# Side-chain swaps in a minibinder for an acyl carrier protein

The target is an acyl carrier protein from *Actinomadura*.

Target sequence: MNTDIDLMVAQIVEEVAGAPRDEVTPEKHLMQDLDVDSLGVVEIGAAIFDRFDVEIDDDELKDIRTVGDVTELIRRRVTARAATS

Starting binder: SRREIIELIDFVLGDVKISDRVYKYAVLFSYLLSRYVGLERIEEILREIKELLRDYGGEASDEEQLVFVKEFLREKAEEIREEIEEEERRRR

Backbone model:
């Protein structure tokens, strides 16, 4: 579970910013370390919906700074969905 | 506002047959993009998506439609980034 989410997020960041996916680790800052700009964060948000069926709100998007923030958000939303199904 | 984005998308894309997934993707992307551009620019982008889907959507599967929309929106994000950078350079 965690490994699959981590891999899929790394693929998304690679597609958006061109960073090699083995450089996309949880402590990396999307904008400062991986060259994801503000529009890149928008692209990542939309891609997360595409891959995980998770709709990120504007407030949640503002709180995302690192790769770890992204994977944690996805994990929480996927876990909450499973608990209610 | 998100309501304004939804109303705009319904107005522009309401007569095009698109999947719920493509619709929701367009809503989310446009809503998030509205942090950086005005509704007039978003309307322009949506009208281009409409023409894209009219030209290719009738022959495309739901998954192919989503690919076309994602690729188009990615190109527009690149254009918008360049516009912001050029504007900032001009002001200096």
């Amino acid at each position: 579970m965690n490994t699959d989410i981590d891999l899929m997020v790394a693929q998304i960041v690679e597609e958006v910013a061109g960073a090699p996916r083995d450089e996309v680790t949880p402590e990396k800052h999307l904008m400062q370390d991986l060259d994801v700009d503000s529009l890149g964060v928008v692209e990542i948000g939309a891609a997360i919906f595409d891959r995980f069926d998770v709709e990120i709100d504007d407030d949640e998007l503002k709180d995302i700074r690192t790769v770890g923030d992204v994977t944690e958000l996805i994990r929480r939303r996927v876990t909450a969905r499973a608990a209610t199904s | 506002s998100r309501r304004e984005i939804i109303e705009l998308i319904d107005f522009v894309l309401g007569d095009v047959k698109i999947s719920d997934r493509v619709y929701k993707y367009a809503v989310l992307f446009s809503y998030l993009l509205s942090r950086y551009v005005g509704l007039e620019r978003i309307e322009e982008i949506l009208r281009e998506i409409k023409e894209l889907l009219r030209d290719y959507g009738g022959e495309a599967s739901d998954e192919e439609q989503l690919v076309f929309v994602k690729e188009f929106l990615r190109e527009k994000a690149e254009e918008i980034r360049e516009e912001i950078e050029e504007e900032e350079r001009r002001r200096r």

Every structure and binding effect described here is computed rather than measured.

## Design 1: Y25F/Y36I/E59G

On binder helix 2, Y25 lies against target A46 and F49, and Y36 against target S38, L39 and V42. Binder loop residue E59 has no steady contact. Would Y25F/Y36I/E59G be worth keeping?

Prediction: Yes, binding improves, making this the running best. F25 keeps both partners, suggesting the hydroxyl is dispensable. I36 gives up target V42, while binder A77 gains target E43. No single swap can take the credit.

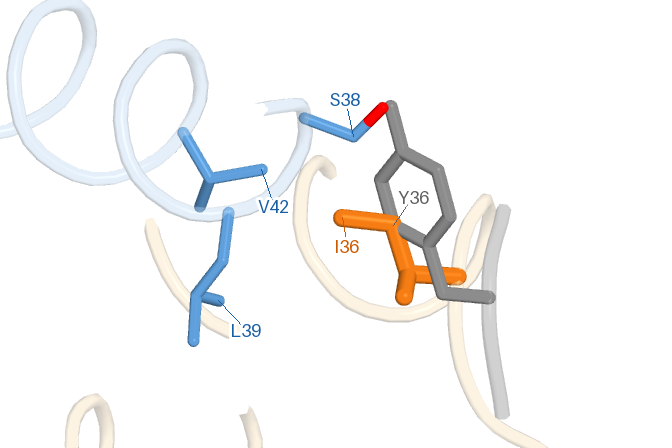
Y36I beside target S38, L39 and V42, with the old side chain gray, the new orange and target residues blue. These views use one predicted model apiece and draw its polar contacts as dashes; a bond that most other predictions lack is treated as absent in the text.

## Design 2: L32I/R35V/L73K

Binder L32 touches target V42, G45 and L61, and binder R35 salt-bridges target D58. L73, on binder helix 4, has no steady partner. Would you expect these swaps to destabilise the complex?

Prediction: Yes, it is likely much less stable. No reliable pose emerges. Losing the salt bridge and putting β-branched residues into a helix may both hurt.

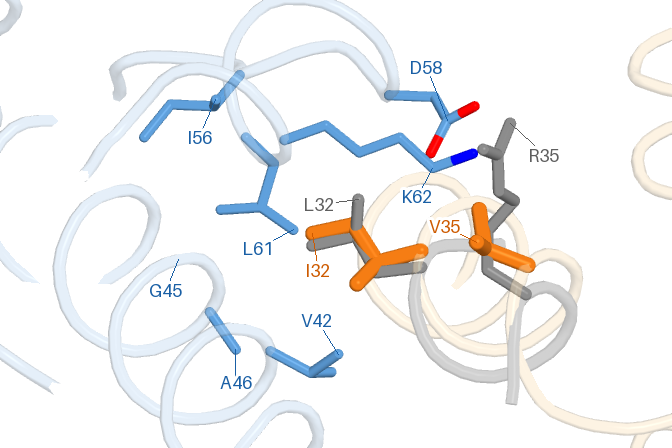
L32I/R35V near target V42, D58 and L61.

## Design 3: F25W/F29V/I80Y

Binder F25 meets target A46 and F49, while binder F29 and I80 meet target V42 and L39, respectively. Does this variant hold on any differently?

Prediction: Yes, it loses hold. W25 keeps its partners, V29 touches target A46 instead, and Y80 only grazes target L39. Poorer cover of that leucine may contribute.

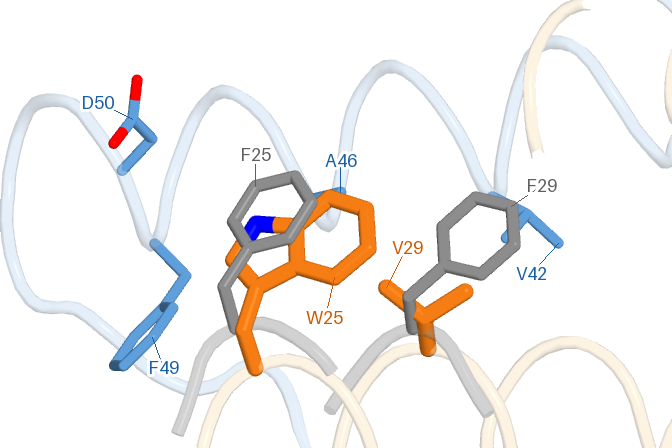
F25W/F29V near target V42, A46 and F49.

## Design 4: R21L/I80T

Binder R21 hydrogen-bonds to the backbone of target D50, and binder I80 rests on target L39. Does R21L/I80T improve recognition?

Prediction: No, recognition worsens, and the binder's placement is uncertain. Leucine's side chain cannot donate that hydrogen bond, and threonine offers less nonpolar surface, so either could be responsible.

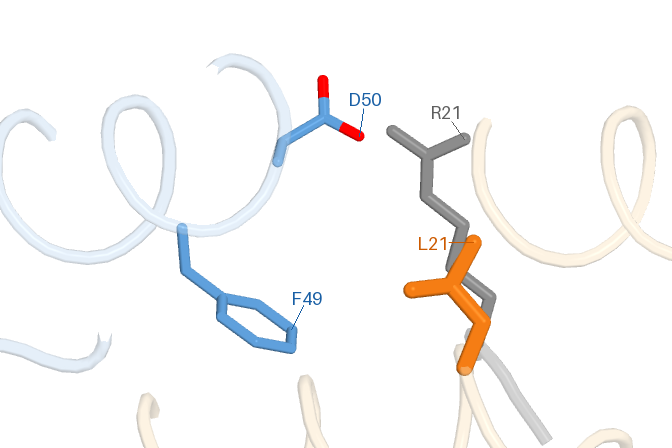
R21L beside target F49 and D50.

## Design 5: L33K/L66H

Binder L33 only brushes target L39 and V42, as binder L66 does target D50. If adopted, would L33K/L66H help binding?

Prediction: No, binding declines sharply, with no dependable pose. One possibility is that lysine's charge is poorly tolerated beside the target's nonpolar patch.

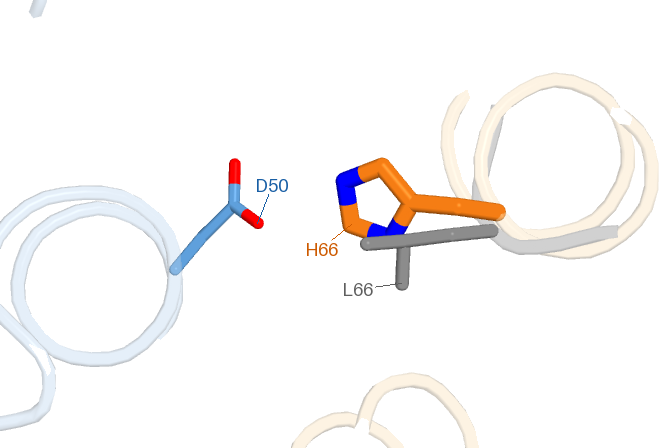
L66H overlaid on the earlier pose, near target D50.

## Design 6: K24R/Y31R

On binder helix 2, K24 leans on target F49 and Y31 on target D58. Would you expect K24R/Y31R to destabilise the complex?

Prediction: No, it is likely stabilised, and both swaps join the running best. R24 keeps target F49 and adds salt bridges to target D53 and E55, while R31 bridges target D58. Binder R2 and R35 lose their bridges, with R35 now touching target L61. Arginine's long reach and broad charged tip probably suit this acidic stretch.

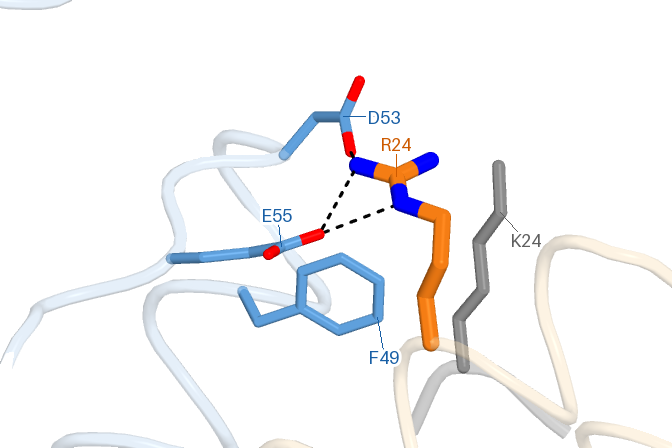
K24R beside target F49, D53 and E55.

## Design 7: R24A/R81S

Binder R24 engages target F49, D53 and E55. R81, on binder helix 4, bridges target D37 and E43 and touches target L39. Does R24A/R81S change the binder's hold?

Prediction: Yes, it holds far less well. No pose can be trusted, plausibly because the short, neutral replacements remove salt bridges at two separate acidic patches.

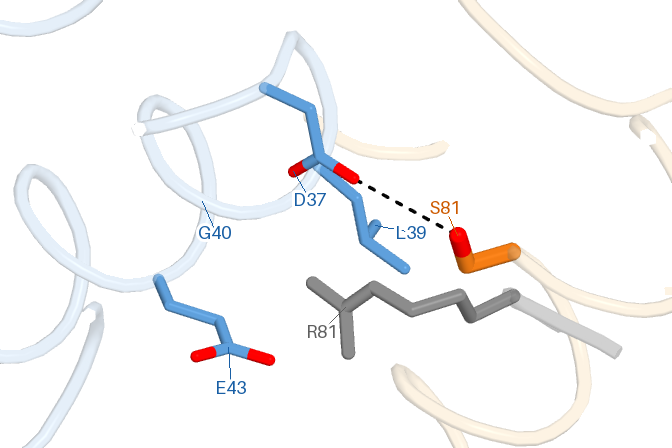
R81S near target D37, L39 and E43.

## Design 8: R24Y/A77I/R81E

Binder R24 and R81 pair with those same acidic patches, and binder A77 sits against target L39 and E43. Do these swaps confer better recognition?

Prediction: No, recognition worsens greatly. In a shifted pose, Y24 touches target F49 and E55 and hydrogen-bonds to the target's I56 backbone. I77 keeps target L39, but E81 has no steady partner. Lost salt bridges and charge repulsion are likely causes.

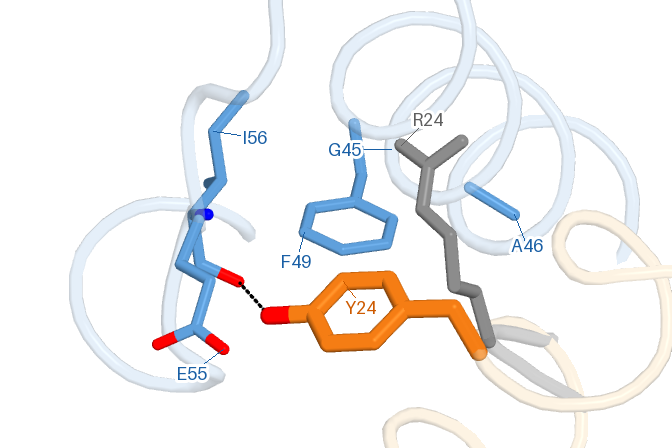
R24Y near target F49, E55 and I56, with the old binder overlaid.

## Design 9: L32M/R35G/R81D

Binder L32 covers target V42 and G45, R35 touches target L61, and R81 bridges target D37 and E43. Is L32M/R35G/R81D worth adopting?

Prediction: No, binding falls steeply, leaving no clear pose. Glycine may loosen helix 2, and aspartate may repel the acids that arginine attracts.

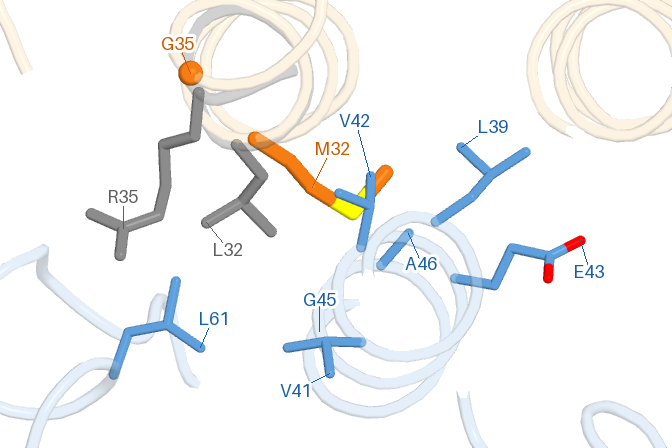
L32M/R35G overlaid on the earlier pose, near target V42, G45 and L61.

## Design 10: L28Y/L33V/R35Y

Along binder helix 2, L28 meets target F49, L33 skims target L39 and V42, and R35 meets target L61. Should these swaps destabilise the complex?

Prediction: Yes, probably severely. Y28 spreads across target G45, A46, F49 and E55 and hydrogen-bonds to the target's I56 backbone, while Y35 hydrogen-bonds to target D58. Binder R31 takes over R24's bridge to target E55. These contacts do not readily explain so large a loss.

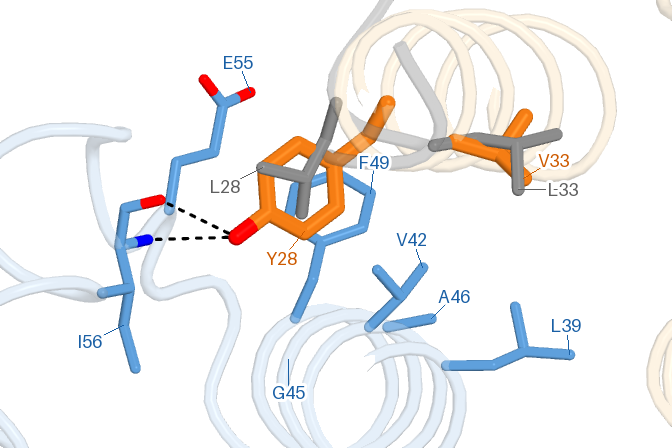
L28Y/L33V near target V42, F49 and I56.

## Design 11: L33F/R81N

Binder L33 lightly touches target L39 and V42, while binder R81 engages target D37, L39 and E43. With L33F/R81N, does the binder grip any differently?

Prediction: Yes, its grip is much weaker. The binder moves, F33 meets target S38, and binder F25 leaves target F49. N81 makes no steady contact, suggesting that a neutral amide cannot replace arginine, though the bulk of F33 may also matter.

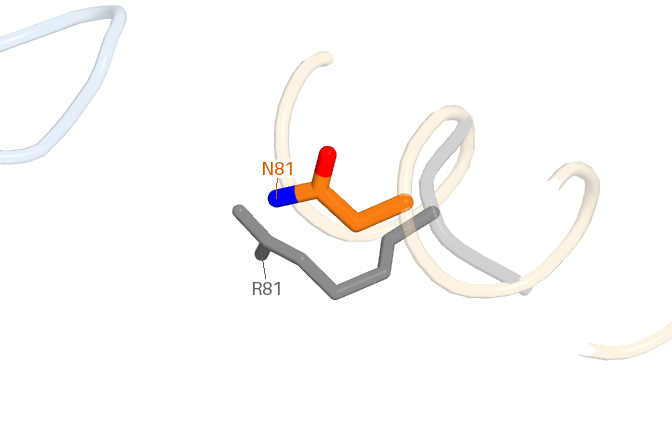
R81N with the old binder overlaid and no target residue close enough to draw.

## Design 12: D55E/L66F/A77I

Binder D55 (helix 3) and L66 (helix 4) have no steady contacts in the running best, while binder A77 touches target L39 and E43. Does D55E/L66F/A77I improve recognition?

Prediction: Yes, recognition improves, and all three swaps enter the running best. F66 reaches target F49 and D50, I77 keeps alanine's partners, and binder L28 gains target E55. The larger nonpolar side chains probably fill the interface better, although neither is tested alone.

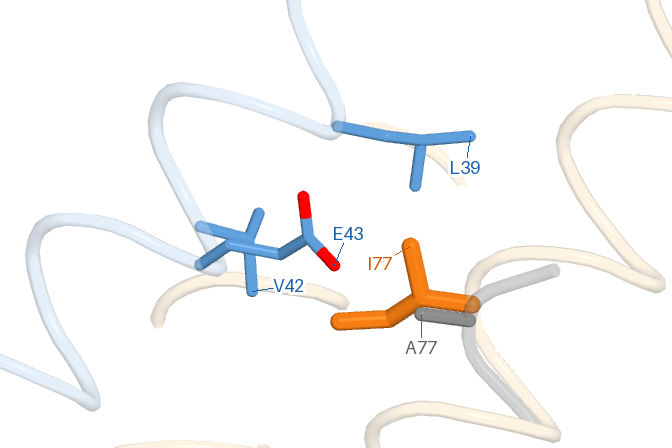
A77I beside target L39, V42 and E43.

## Design 13: L32I/F66I/K70G

Binder L32 contacts target V42 and G45, F66 contacts target F49 and D50, and K70 salt-bridges target D50. Would these swaps be worth keeping?

Prediction: No, binding declines greatly. I32 trades target G45 for L61, I66 loses target F49, and G70 has no steady partner. The missing ring and salt bridge, along with glycine's flexibility, could all contribute.

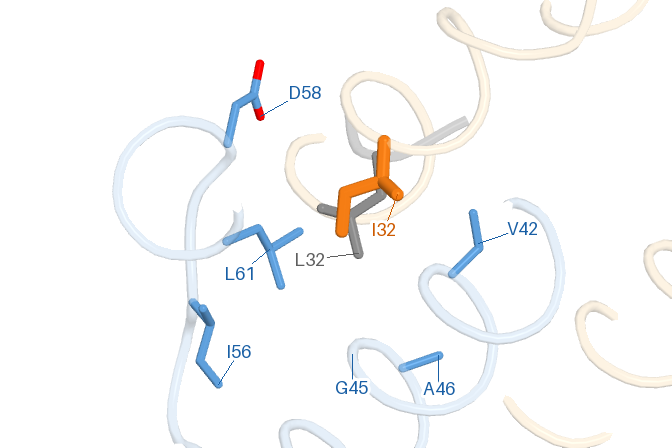
L32I near target V42, G45 and L61.

## Design 14: F29A/I36V/R81E

Binder F29 rests on target V42, I36 touches target S38 and L39, and R81 bridges target D37 and E43. Would you expect these swaps to unsettle the complex?

Prediction: Yes, it is likely strongly destabilised. The pose changes, A29 only grazes target V42, and V36 and E81 lack steady contacts. Reversing the charge at position 81 is again a plausible cause.

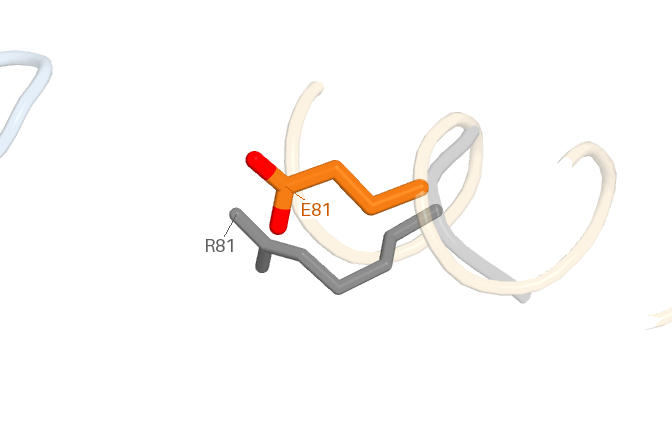
R81E with the old binder overlaid and no target residue in drawing range.

## Design 15: I9V/S30F

Neither I9 on binder helix 1 nor S30 on helix 2 steadily touches the target. Does I9V/S30F alter the binder's hold?

Prediction: Not really; it holds about as before. Both new residues also stay off the target, which probably explains why. The running best stands.

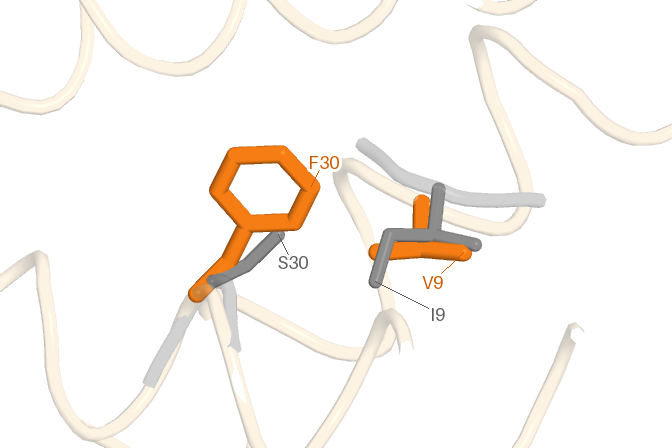
I9V/S30F, with no target residue near enough to show.

## Design 16: V22I/I45V/R74K

Binder V22 and I45 lack steady partners, and binder R74 just brushes target E43. Do these swaps confer improved recognition?

Prediction: No; recognition is essentially unaffected, and they are not kept. K74 still brushes target E43, while I22 and V45 remain unengaged. A like-charge encounter between binder E78 and target E43 disappears without evident benefit.

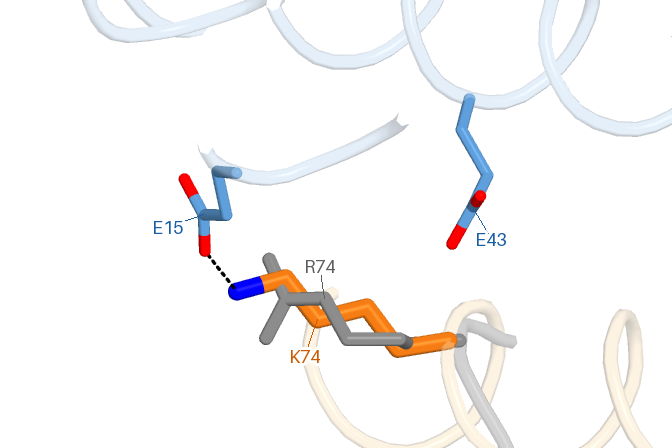
R74K near target E15 and E43.

## Design 17: F29A/I49L/R54E

Binder F29 lies on target V42, while I49 and R54 on binder helix 3 have no steady contacts. Is F29A/I49L/R54E worth adopting?

Prediction: Not especially; binding barely changes, so the running best stays. None of the new residues engages the target, but binder L33 and I77 now touch target V42, perhaps compensating. F29A alone therefore seems unlikely to explain design 14.

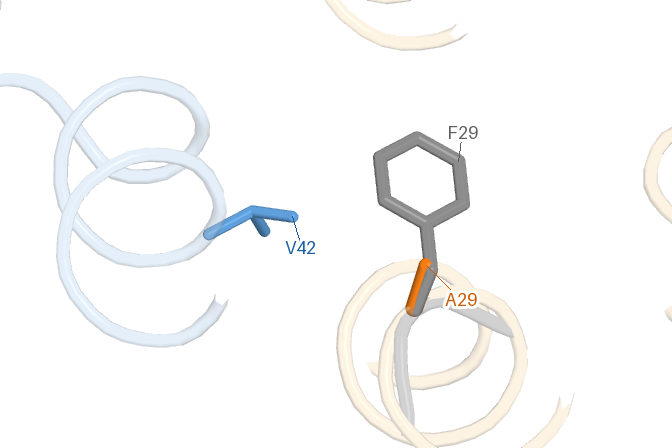
F29A beside target V42.

## Design 18: R24M/F66P

Binder R24 and F66 both touch target F49. R24 also bridges target D53 and E55, and F66 meets target D50. Would R24M/F66P destabilise the complex?

Prediction: Yes, likely by a wide margin. The binder repositions, with M24 against target A46, F49 and E55, and P66 disengaged. Methionine cannot form salt bridges and proline may distort helix 4, so both are suspects.

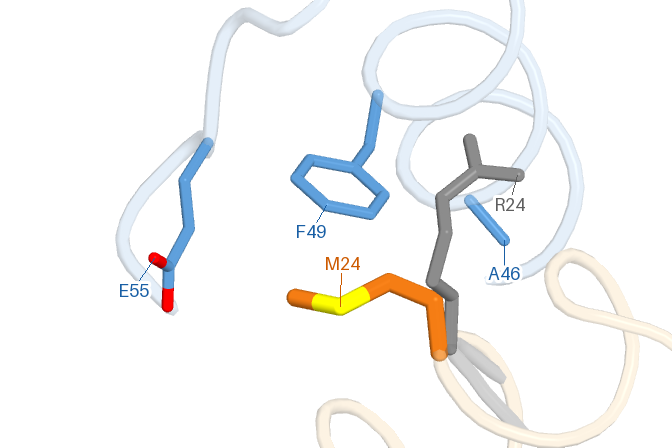
R24M near target A46, F49 and E55, with the old binder overlaid.

## Design 19: E86R/R91N

E86 and R91, toward the end of binder helix 4, make no steady target contact. Does the E86R/R91N variant hold on differently?

Prediction: Not really; its hold is much the same, and the swaps are not carried forward. Neither replacement engages the target, so charge here probably matters little.

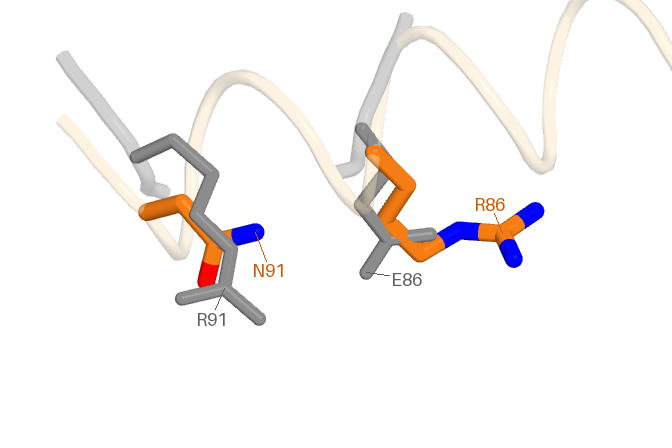
E86R/R91N, with no target residue close enough to draw.

## What this target wants from a binder

The overall best is design 12, which carries K24R/Y25F/Y31R/Y36I/D55E/E59G/L66F/A77I. It is predicted to bind far better than the start, through a confidently modelled interface.

Final binder: SRREIIELIDFVLGDVKISDRVYRFAVLFSRLLSRIVGLERIEEILREIKELLREYGGGASDEEQFVFVKEFLREKIEEIREEIEEEERRRR

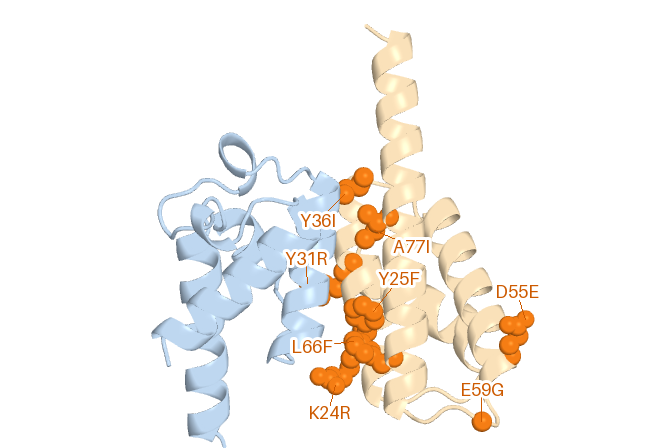
The final complex, with the target pale blue, the binder pale orange and side chains that differ from the start as orange spheres.

The predictions favor a nonpolar centre built from binder helices 2 and 4. Binder F25, L28 and F66 gather around target F49, binder L32 covers target V42 and G45, and isoleucines at binder positions 36, 77 and 80 surround target L39.

Around that centre, they favor long, positive side chains: binder R21 and K70 for target D50, R24 for target D53 and E55, R31 for target D58, and R81 for target D37 and E43. Every design that replaces binder R24, L32, L33, R35 or R81 has much weaker predicted binding, although each includes other swaps.

The predictions argue against acidic or short polar residues at binder position 81, tyrosine or threonine at 80, and glycine or proline within the contacting helices. Larger rings do not reliably help, even when they add contacts. Binder F29 appears replaceable, and designs that change only positions away from the interface leave predicted binding about the same.